# Side-chain swaps in a minibinder for the methyltransferase RlmB

A tyrosine on one of the target's helices offers a binder both an aromatic face and a hydrogen-bonding hydroxyl, beside a largely nonpolar surface bordered by charged residues. The target is 23S rRNA (guanosine(2251)-2'-O)-methyltransferase RlmB from the Cyanobacteriota/Melainabacteria group.

Target sequence: MFRYRDLSELLELLKAKSEPPFFLLLDGIEDPHNLGAILRTAEAAGVHGVVIRKARQVPVTETVIKVSTGAANFVPIARVPNIAEAIRSLKKEMIKIVGVEIDGKRLYNEADYREAVALVIGSEGKGLSRLVKEQCDEVVRLPMKGKISSLNASVAAGIVLYEVLRQRGQGSP

Starting binder sequence: DDADDDDDELERSFKEIAEIFRERIREMKKNGDNPERIEFLQDMLDEILEYWRAQRDEDEDEDEDE

Predicted complex (target, then binder):
Amino acid sequence: MFRYRDLSELLELLKAKSEPPFFLLLDGIEDPHNLGAILRTAEAAGVHGVVIRKARQVPVTETVIKVSTGAANFVPIARVPNIAEAIRSLKKEMIKIVGVEIDGKRLYNEADYREAVALVIGSEGKGLSRLVKEQCDEVVRLPMKGKISSLNASVAAGIVLYEVLRQRGQGSP
Amino acid sequence: DDADDDDDELERSFKEIAEIFRERIREMKKNGDNPERIEFLQDMLDEILEYWRAQRDEDEDEDEDE
Repeated sequence: MFRYRDLSELLELLKAKSEPPFFLLLDGIEDPHNLGAILRTAEAAGVHGVVIRKARQVPVTETVIKVSTGAANFVPIARVPNIAEAIRSLKKEMIKIVGVEIDGKRLYNEADYREAVALVIGSEGKGLSRLVKEQCDEVVRLPMKGKISSLNASVAAGIVLYEVLRQRGQGSP
Repeated sequence: DDADDDDDELERSFKEIAEIFRERIREMKKNGDNPERIEFLQDMLDEILEYWRAQRDEDEDEDEDE
């Protein structure tokens, strides 16, 4: 049965794992289908915890659980009033904060994800809020050339989440 | 030769990401995982491959690889 966790509970769960922390923060995902797809993708990638914003963010409803094909029950999810505050808490735990935004200074594969990391993904229309973007240690982008006029948040999440896996050795030669 | 961060690294990242997806899907099939979850990952991989082809589709890539 699905239950939200406190952020502190997510951090305690990590102490039992031998892997570097791997978090996903969502800043303003309002579409339940997008949230469900992102949760499904995060579960498949082995994300240790997901943090969502309380206001102007779709909560984990029965619809979201169904769209996620039950992944919402397997990934610990915290709901916080303020993503920027959650970022500050994660930084105190020495977790690097990497935002994903169209105007990021580096390509997604140029950041180092091998140590503790939290990825931050914003809404498709507005991206990351200004305060959240300012709190990131760095901001990366996905290439946006060719026929693509926009990129779905769940697809963007999939690419960056699996780049973390690639660097951490799942795709290592 | 040794110290480049060029287009080859981005292409390598993408190809390896796609292969990680394929291996996960293969593993899920062998383990008898939920068919809807397998289909989701296949659909996600297809969308990622389509995204990448669009990045490479700058007039010359459509003819070359297929």

Every structure and binding outcome described here is computed rather than measured. The 66-residue binder lays two helices across the site, the first against that tyrosine, Tyr108. Each design modifies the best one so far, called the working design. Swapped residues belong to the binder, and the residues they touch belong to the target.

## 1. Ser13 to Ala and Glu36 to Tyr

Ser13, in helix 1, hydrogen-bonds to Tyr108 and Glu163, while Glu36, in helix 2, grazes Arg40 and Thr69. Predicted binding decreases sharply, and the binder cannot be placed reliably. Losing the serine hydroxyl is a plausible cause, although neither swap is isolated.

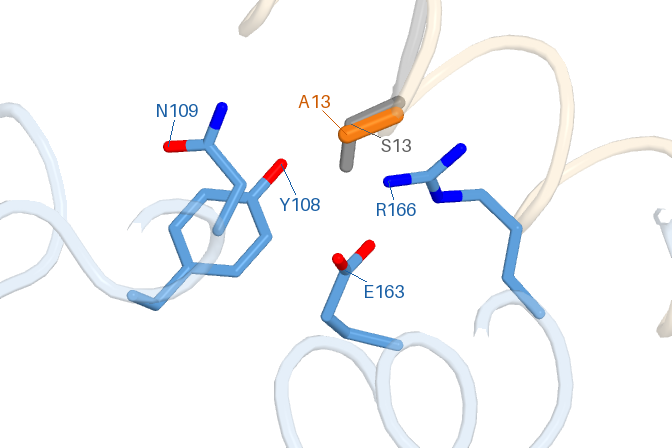
Ser13 (gray) to Ala (orange), overlaid on the earlier pose, with target Tyr108, Asn109, Glu163 and Arg166 in blue. In every panel, a dashed line is a polar contact in that particular model; some don't hold up in repeat predictions, and the text doesn't count them.

## 2. Glu9 to Arg and Arg37 to Ala

Glu9, in helix 1, brushes Asn109; Arg37, in helix 2, forms a salt bridge with Glu43 and touches Thr69. The prediction is an improvement, and both swaps enter the working design. Arg9 stays peripheral, Ala37 rests against Arg40, and binder Asn34 gains a hydrogen bond to the Thr69 backbone. Removing a positive charge near target Arg40 may outweigh the lost salt bridge, but either swap could be responsible.

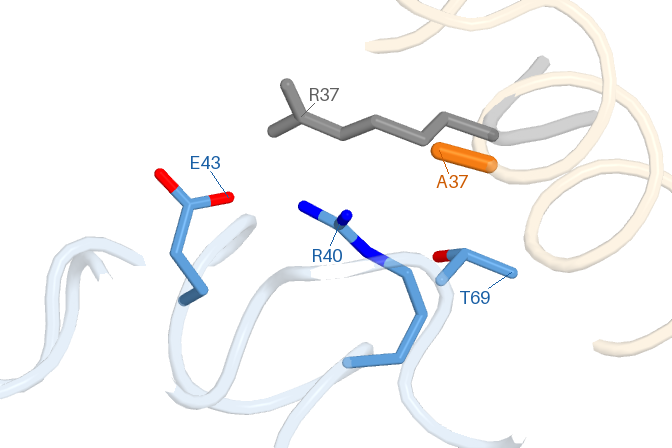
Arg37 to Ala, with target Arg40, Glu43 and Thr69.

## 3. Tyr51 to Ala

Tyr51, in helix 2, lies against Pro143, Leu151 and Ile159 and hydrogen-bonds to the Pro143 backbone. The variant ranks far below the working design for predicted binding. No dependable complex emerges, probably because a methyl group replaces neither the ring nor its hydroxyl.

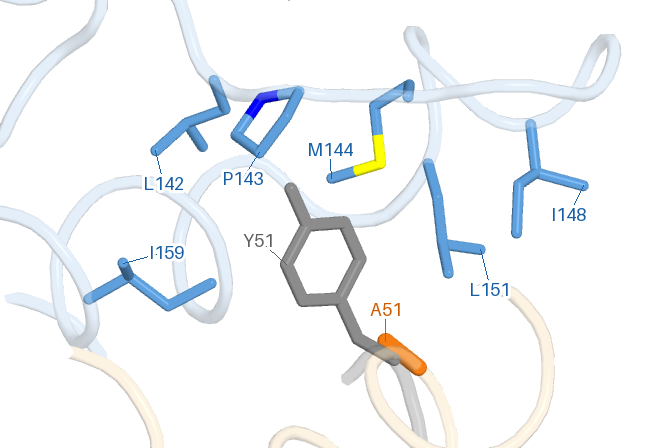
Tyr51 to Ala, with target Pro143, Leu151 and Ile159.

## 4. Asn34 to His and Tyr51 to Leu

Asn34, in the connecting loop, bonds to the Thr69 backbone, as Tyr51 does to that of Pro143. With both swaps, the modelled binder holds much less tightly, and its placement is uncertain. Leucine is nonpolar but lacks tyrosine's reach and hydroxyl, a possible explanation, though His34 may contribute.

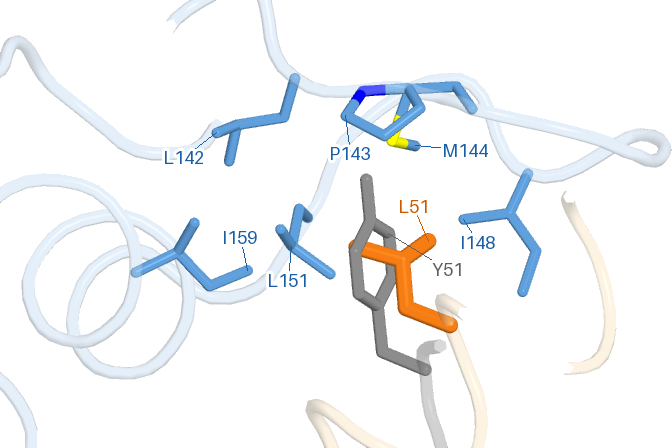
Tyr51 to Leu, with target Pro143, Leu151 and Ile159.

## 5. Ile17 to Val and Ile20 to Trp

Both helix 1 isoleucines touch Tyr162; Ile17 also meets Tyr108 and Glu163, and Ile20 meets Leu165 and Arg166. Severe impairment of predicted binding follows, with no credible pose. Valine may leave a gap, tryptophan may crowd the target helix, or both.

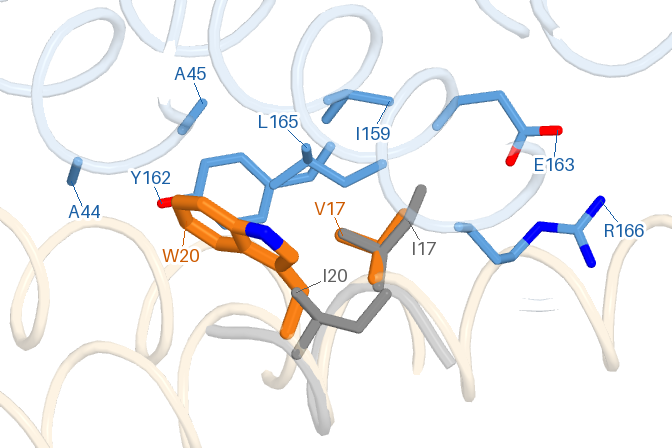
Ile17 to Val and Ile20 to Trp, overlaid on the earlier pose, with target Tyr162, Glu163, Leu165 and Arg166.

## 6. Arg24 to Ala

Arg24, in helix 1, donates a hydrogen bond to the Ala44 backbone. The swap greatly lowers computed affinity and leaves the pose unresolved. Alanine cannot make this bond, which may help position the helix.

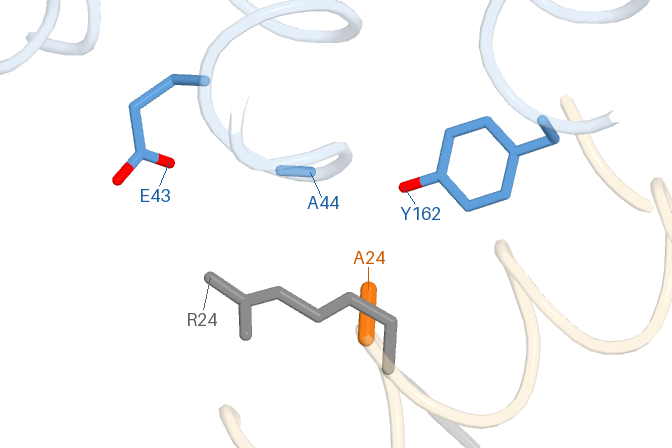
Arg24 to Ala, overlaid on the earlier pose, with target Glu43, Ala44 and Tyr162.

## 7. Leu10 to Ala

Leu10, early in helix 1, sits against Tyr108 and Pro143. Predicted binding falls steeply. Ala10 only skims Leu107, Tyr108 and Asn109, and although binder Ile17 gains contact with Arg166, the leucine's nonpolar bulk seems necessary to cover the two target rings.

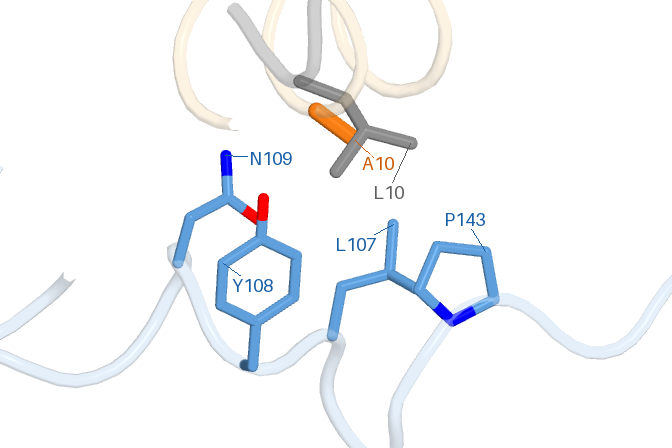
Leu10 to Ala, with target Leu107, Tyr108, Asn109 and Pro143.

## 8. Arg24 to Phe

An aromatic ring replaces the arginine that bonds to the Ala44 backbone. The computed result is a major setback, without a trustworthy pose. Since alanine also fares badly, hydrogen bonding or charge probably matters more here than size alone.

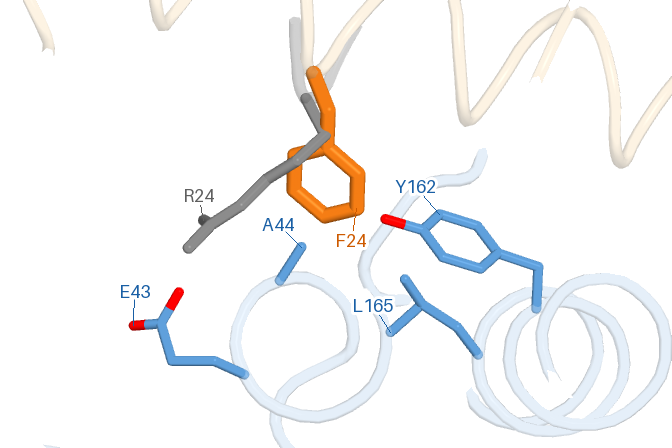
Arg24 to Phe, with target Glu43, Ala44, Tyr162 and Leu165.

## 9. Leu41 to Ile

Leu41, in helix 2, contacts Ala44. The variant ranks about level with the working design for predicted binding and is not kept. Ile41 touches Ala44 and Arg40, while binder Asn34 loses its bond to Thr69 and binder Gln55 leaves Pro143. Either branched shape apparently fits.

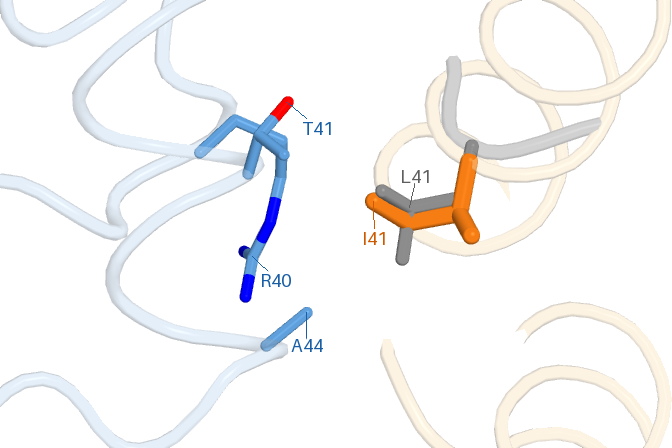
Leu41 to Ile, with target Arg40, Thr41 and Ala44.

## 10. Met28 to Ala

Met28, late in helix 1, makes only glancing contact with Arg40. With alanine, the binder is expected to bind less tightly. Ala28 has no stable partner and binder Asn34 loses its Thr69 bond. That loss is tolerated in design 9, so the contacts leave this result unexplained.

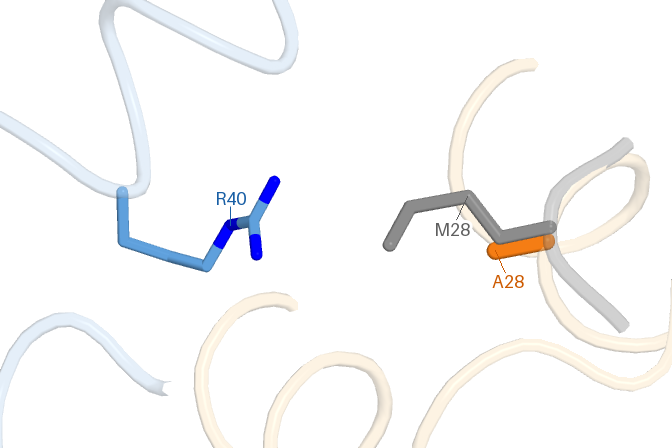
Met28 to Ala, with target Arg40.

## 11. Met44 to Asn and Ile48 to Trp

In helix 2, Met44 covers Ser154 and Val155, and Ile48 covers Gly158 and Ile159. Modelled binding is badly impaired, and no convincing arrangement remains. Asparagine may be too polar, or tryptophan too large so close to the target helix; their effects cannot be separated.

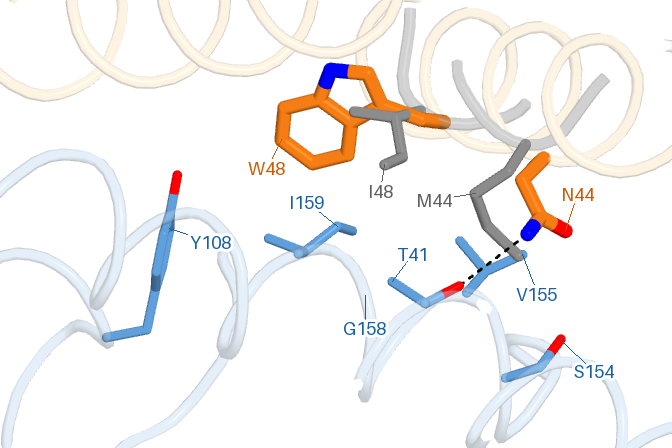
Met44 to Asn and Ile48 to Trp, with target Ser154, Val155, Gly158 and Ile159.

## 12. Phe40 to Tyr

Phe40, in helix 2, leans on Ala37 and Arg40 of the target. Predicted affinity stays near baseline, and phenylalanine is retained. Tyr40 keeps both contacts, suggesting that the shared ring does the work. Elsewhere, binder Phe21 reaches Gly158 and binder Gln55 adds a backbone hydrogen bond with Lys145.

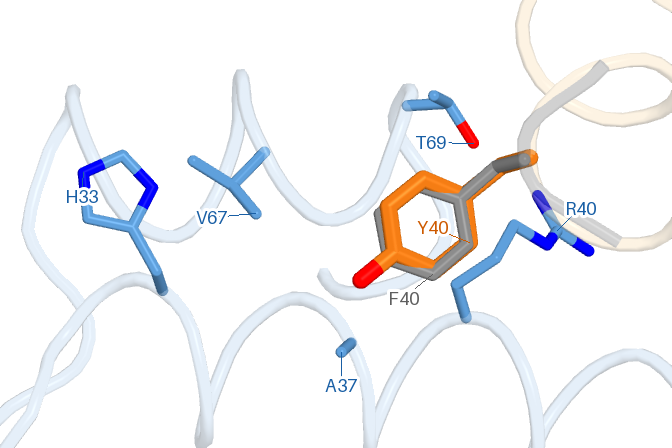
Phe40 to Tyr, with target His33, Ala37 and Arg40.

## 13. Phe14 to Leu and Tyr51 to Met

Phe14, in helix 1, touches Tyr108 and Ile159, while Tyr51 spans Pro143, Leu151 and Ile159. Computed binding drops greatly, with no well-defined pose. Aliphatic chains may substitute poorly for the rings around target Ile159, and methionine lacks the hydroxyl, but neither swap can be singled out.

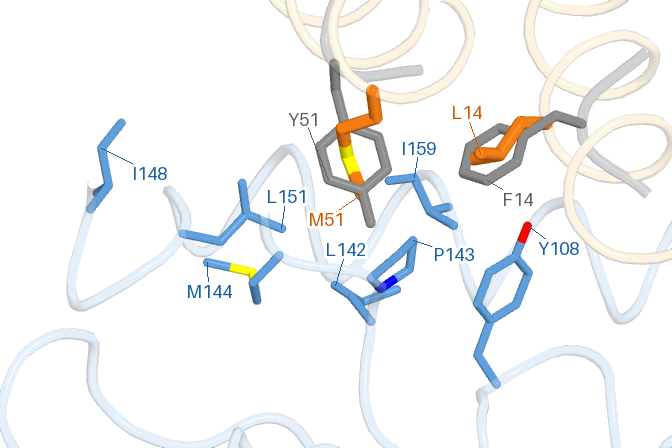
Phe14 to Leu and Tyr51 to Met, with target Tyr108, Pro143, Leu151 and Ile159.

## 14. Leu10 to Trp and Phe21 to Tyr

Leu10 contacts Tyr108 and Pro143; Phe21, further along helix 1, contacts Tyr162. The prediction is a large setback. Trp10 merely grazes Tyr108, Tyr21 brushes Thr41, and binder Ser13 and Asn34 lose their hydrogen bonds to the target. Extra bulk at either position may displace the helix. Together with design 7, this hints that position 10 needs an intermediate size.

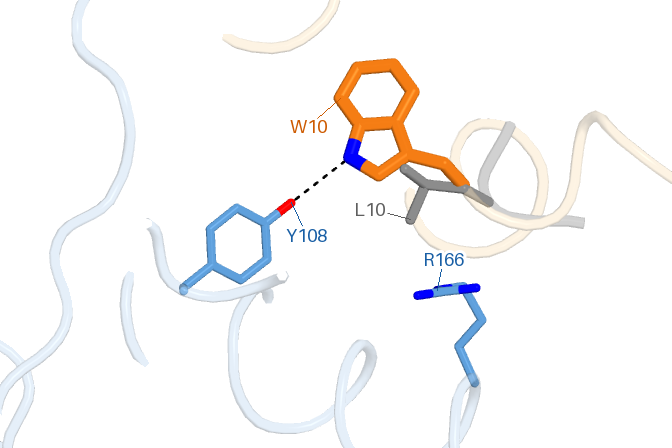
Leu10 to Trp, with the old binder overlaid on the new pose beside target Tyr108 and Arg166.

## 15. Ile20 to Leu

Ile20 nestles among Tyr162, Leu165 and Arg166. The variant ranks higher for predicted binding and becomes the working design. Leu20 keeps the same partners; binder Glu58 gains contact with Gly146, while binder Asn34 loses its Thr69 bond and binder Ile48 leaves Gly158. These changes do not clearly explain the gain. Leucine may suit the helix better without adding tryptophan's bulk.

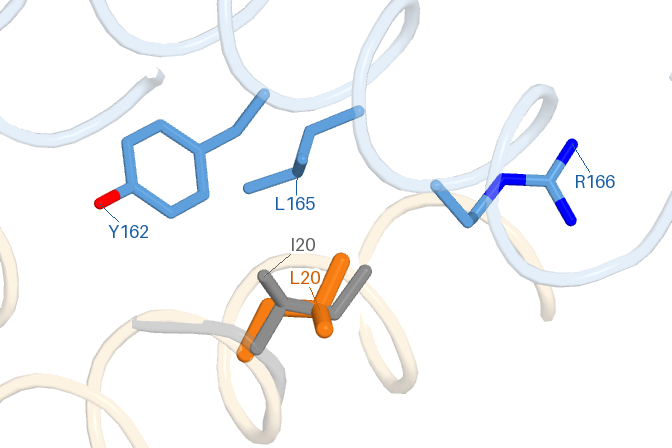
Ile20 to Leu, with target Tyr162, Leu165 and Arg166.

## 16. Gln55 to Met

Gln55, late in helix 2, touches Pro143 and hydrogen-bonds to the Lys145 backbone. The modelled binder holds about as tightly with methionine, which is not adopted. Met55 contacts Pro143, Lys145 and Ile148, so added nonpolar contact may offset the lost bond.

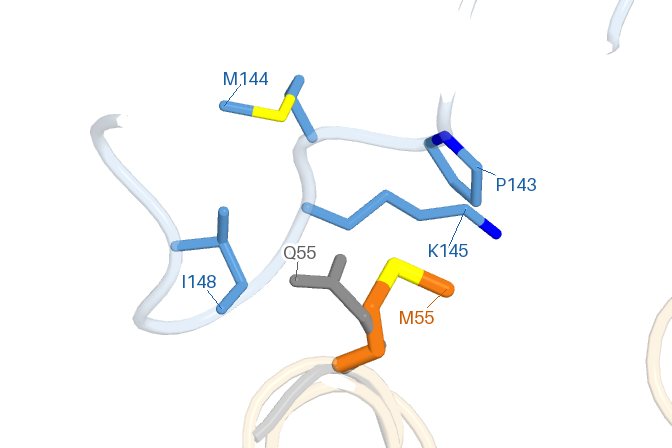
Gln55 to Met, with target Pro143, Lys145 and Ile148.

## 17. Tyr51 to Ala and Trp52 to Phe

Tyr51 still engages Pro143, Leu151 and Ile159, whereas its neighbour Trp52 has no lasting target contact. Predicted binding is impaired. Ala51 touches only Met144, Phe52 finds no steady partner, binder Ile17 gains Tyr108 and binder Glu58 loses Gly146. The missing tyrosine is the likely cause. The penalty is milder than in design 3, but both Leu20 and Phe52 are new since then, so the reason is unclear.

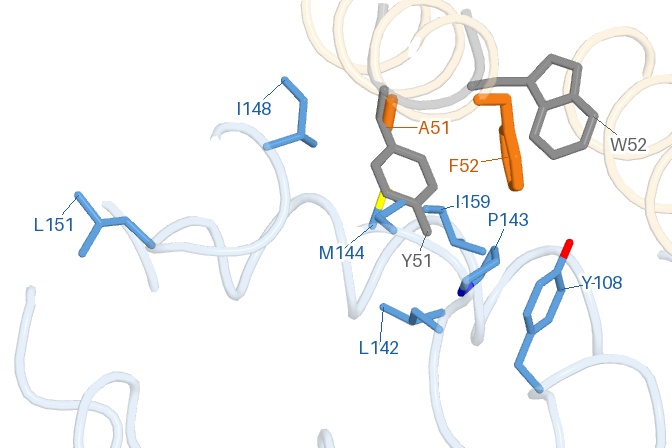
Tyr51 to Ala and Trp52 to Phe, with target Pro143, Met144, Leu151 and Ile159.

## 18. Glu47 to Gln

Glu47, in helix 2, rests on Val155. The swap leaves computed affinity roughly at baseline and is not carried forward. Gln47 keeps the contact, suggesting that the charge is dispensable, while binder Glu58 loses Gly146.

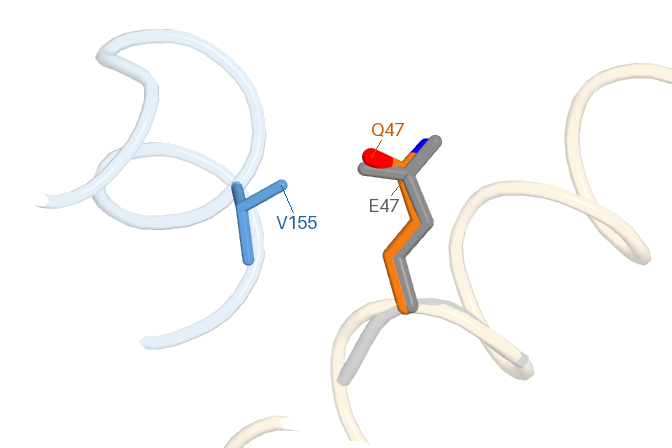
Glu47 to Gln, with target Val155.

## What the target wants from a binder

The best overall is design 15, which carries Glu9 to Arg, Ile20 to Leu and Arg37 to Ala. Its interface is modelled with confidence, and its predicted binding is far better than that of the starting design.

Final binder sequence: DDADDDDDRLERSFKEIAELFRERIREMKKNGDNPEAIEFLQDMLDEILEYWRAQRDEDEDEDEDE

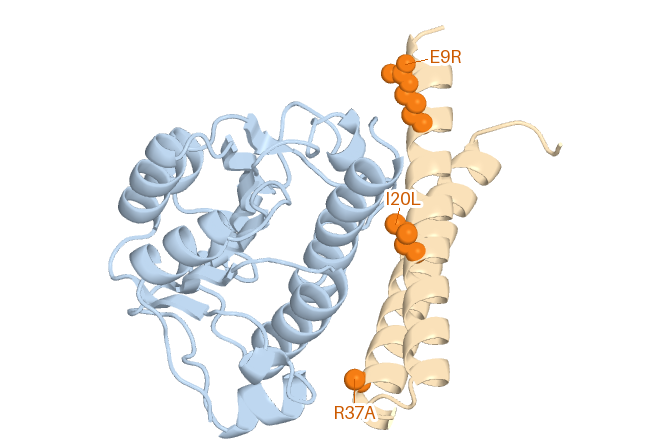
The final complex, with the target pale blue, the binder pale orange and side chains changed from the start as orange spheres.

On binder helix 1, the predictions favor a medium-sized nonpolar residue, Leu10, against Tyr108 and Pro143, and leucine over isoleucine at 20 against Tyr162, Leu165 and Arg166. They favor the long, polar Arg24, although its bond to Ala44 is not evident in the final model, and Met28 over alanine for unclear reasons. On helix 2 they favor Tyr51, which combines an aromatic ring with a hydrogen bond to the Pro143 backbone.

Paired swaps give weaker support for a hydroxyl at binder position 13, phenylalanines at 14 and 21, nonpolar chains at 17, 44 and 48, and Ala37 together with Arg9. Positions 40, 41, 47 and 55 tolerate the similarly sized replacements tried. The predictions argue against shrinking Leu10, replacing Arg24 or Tyr51 and, less certainly, introducing tryptophan at 10, 20 or 48.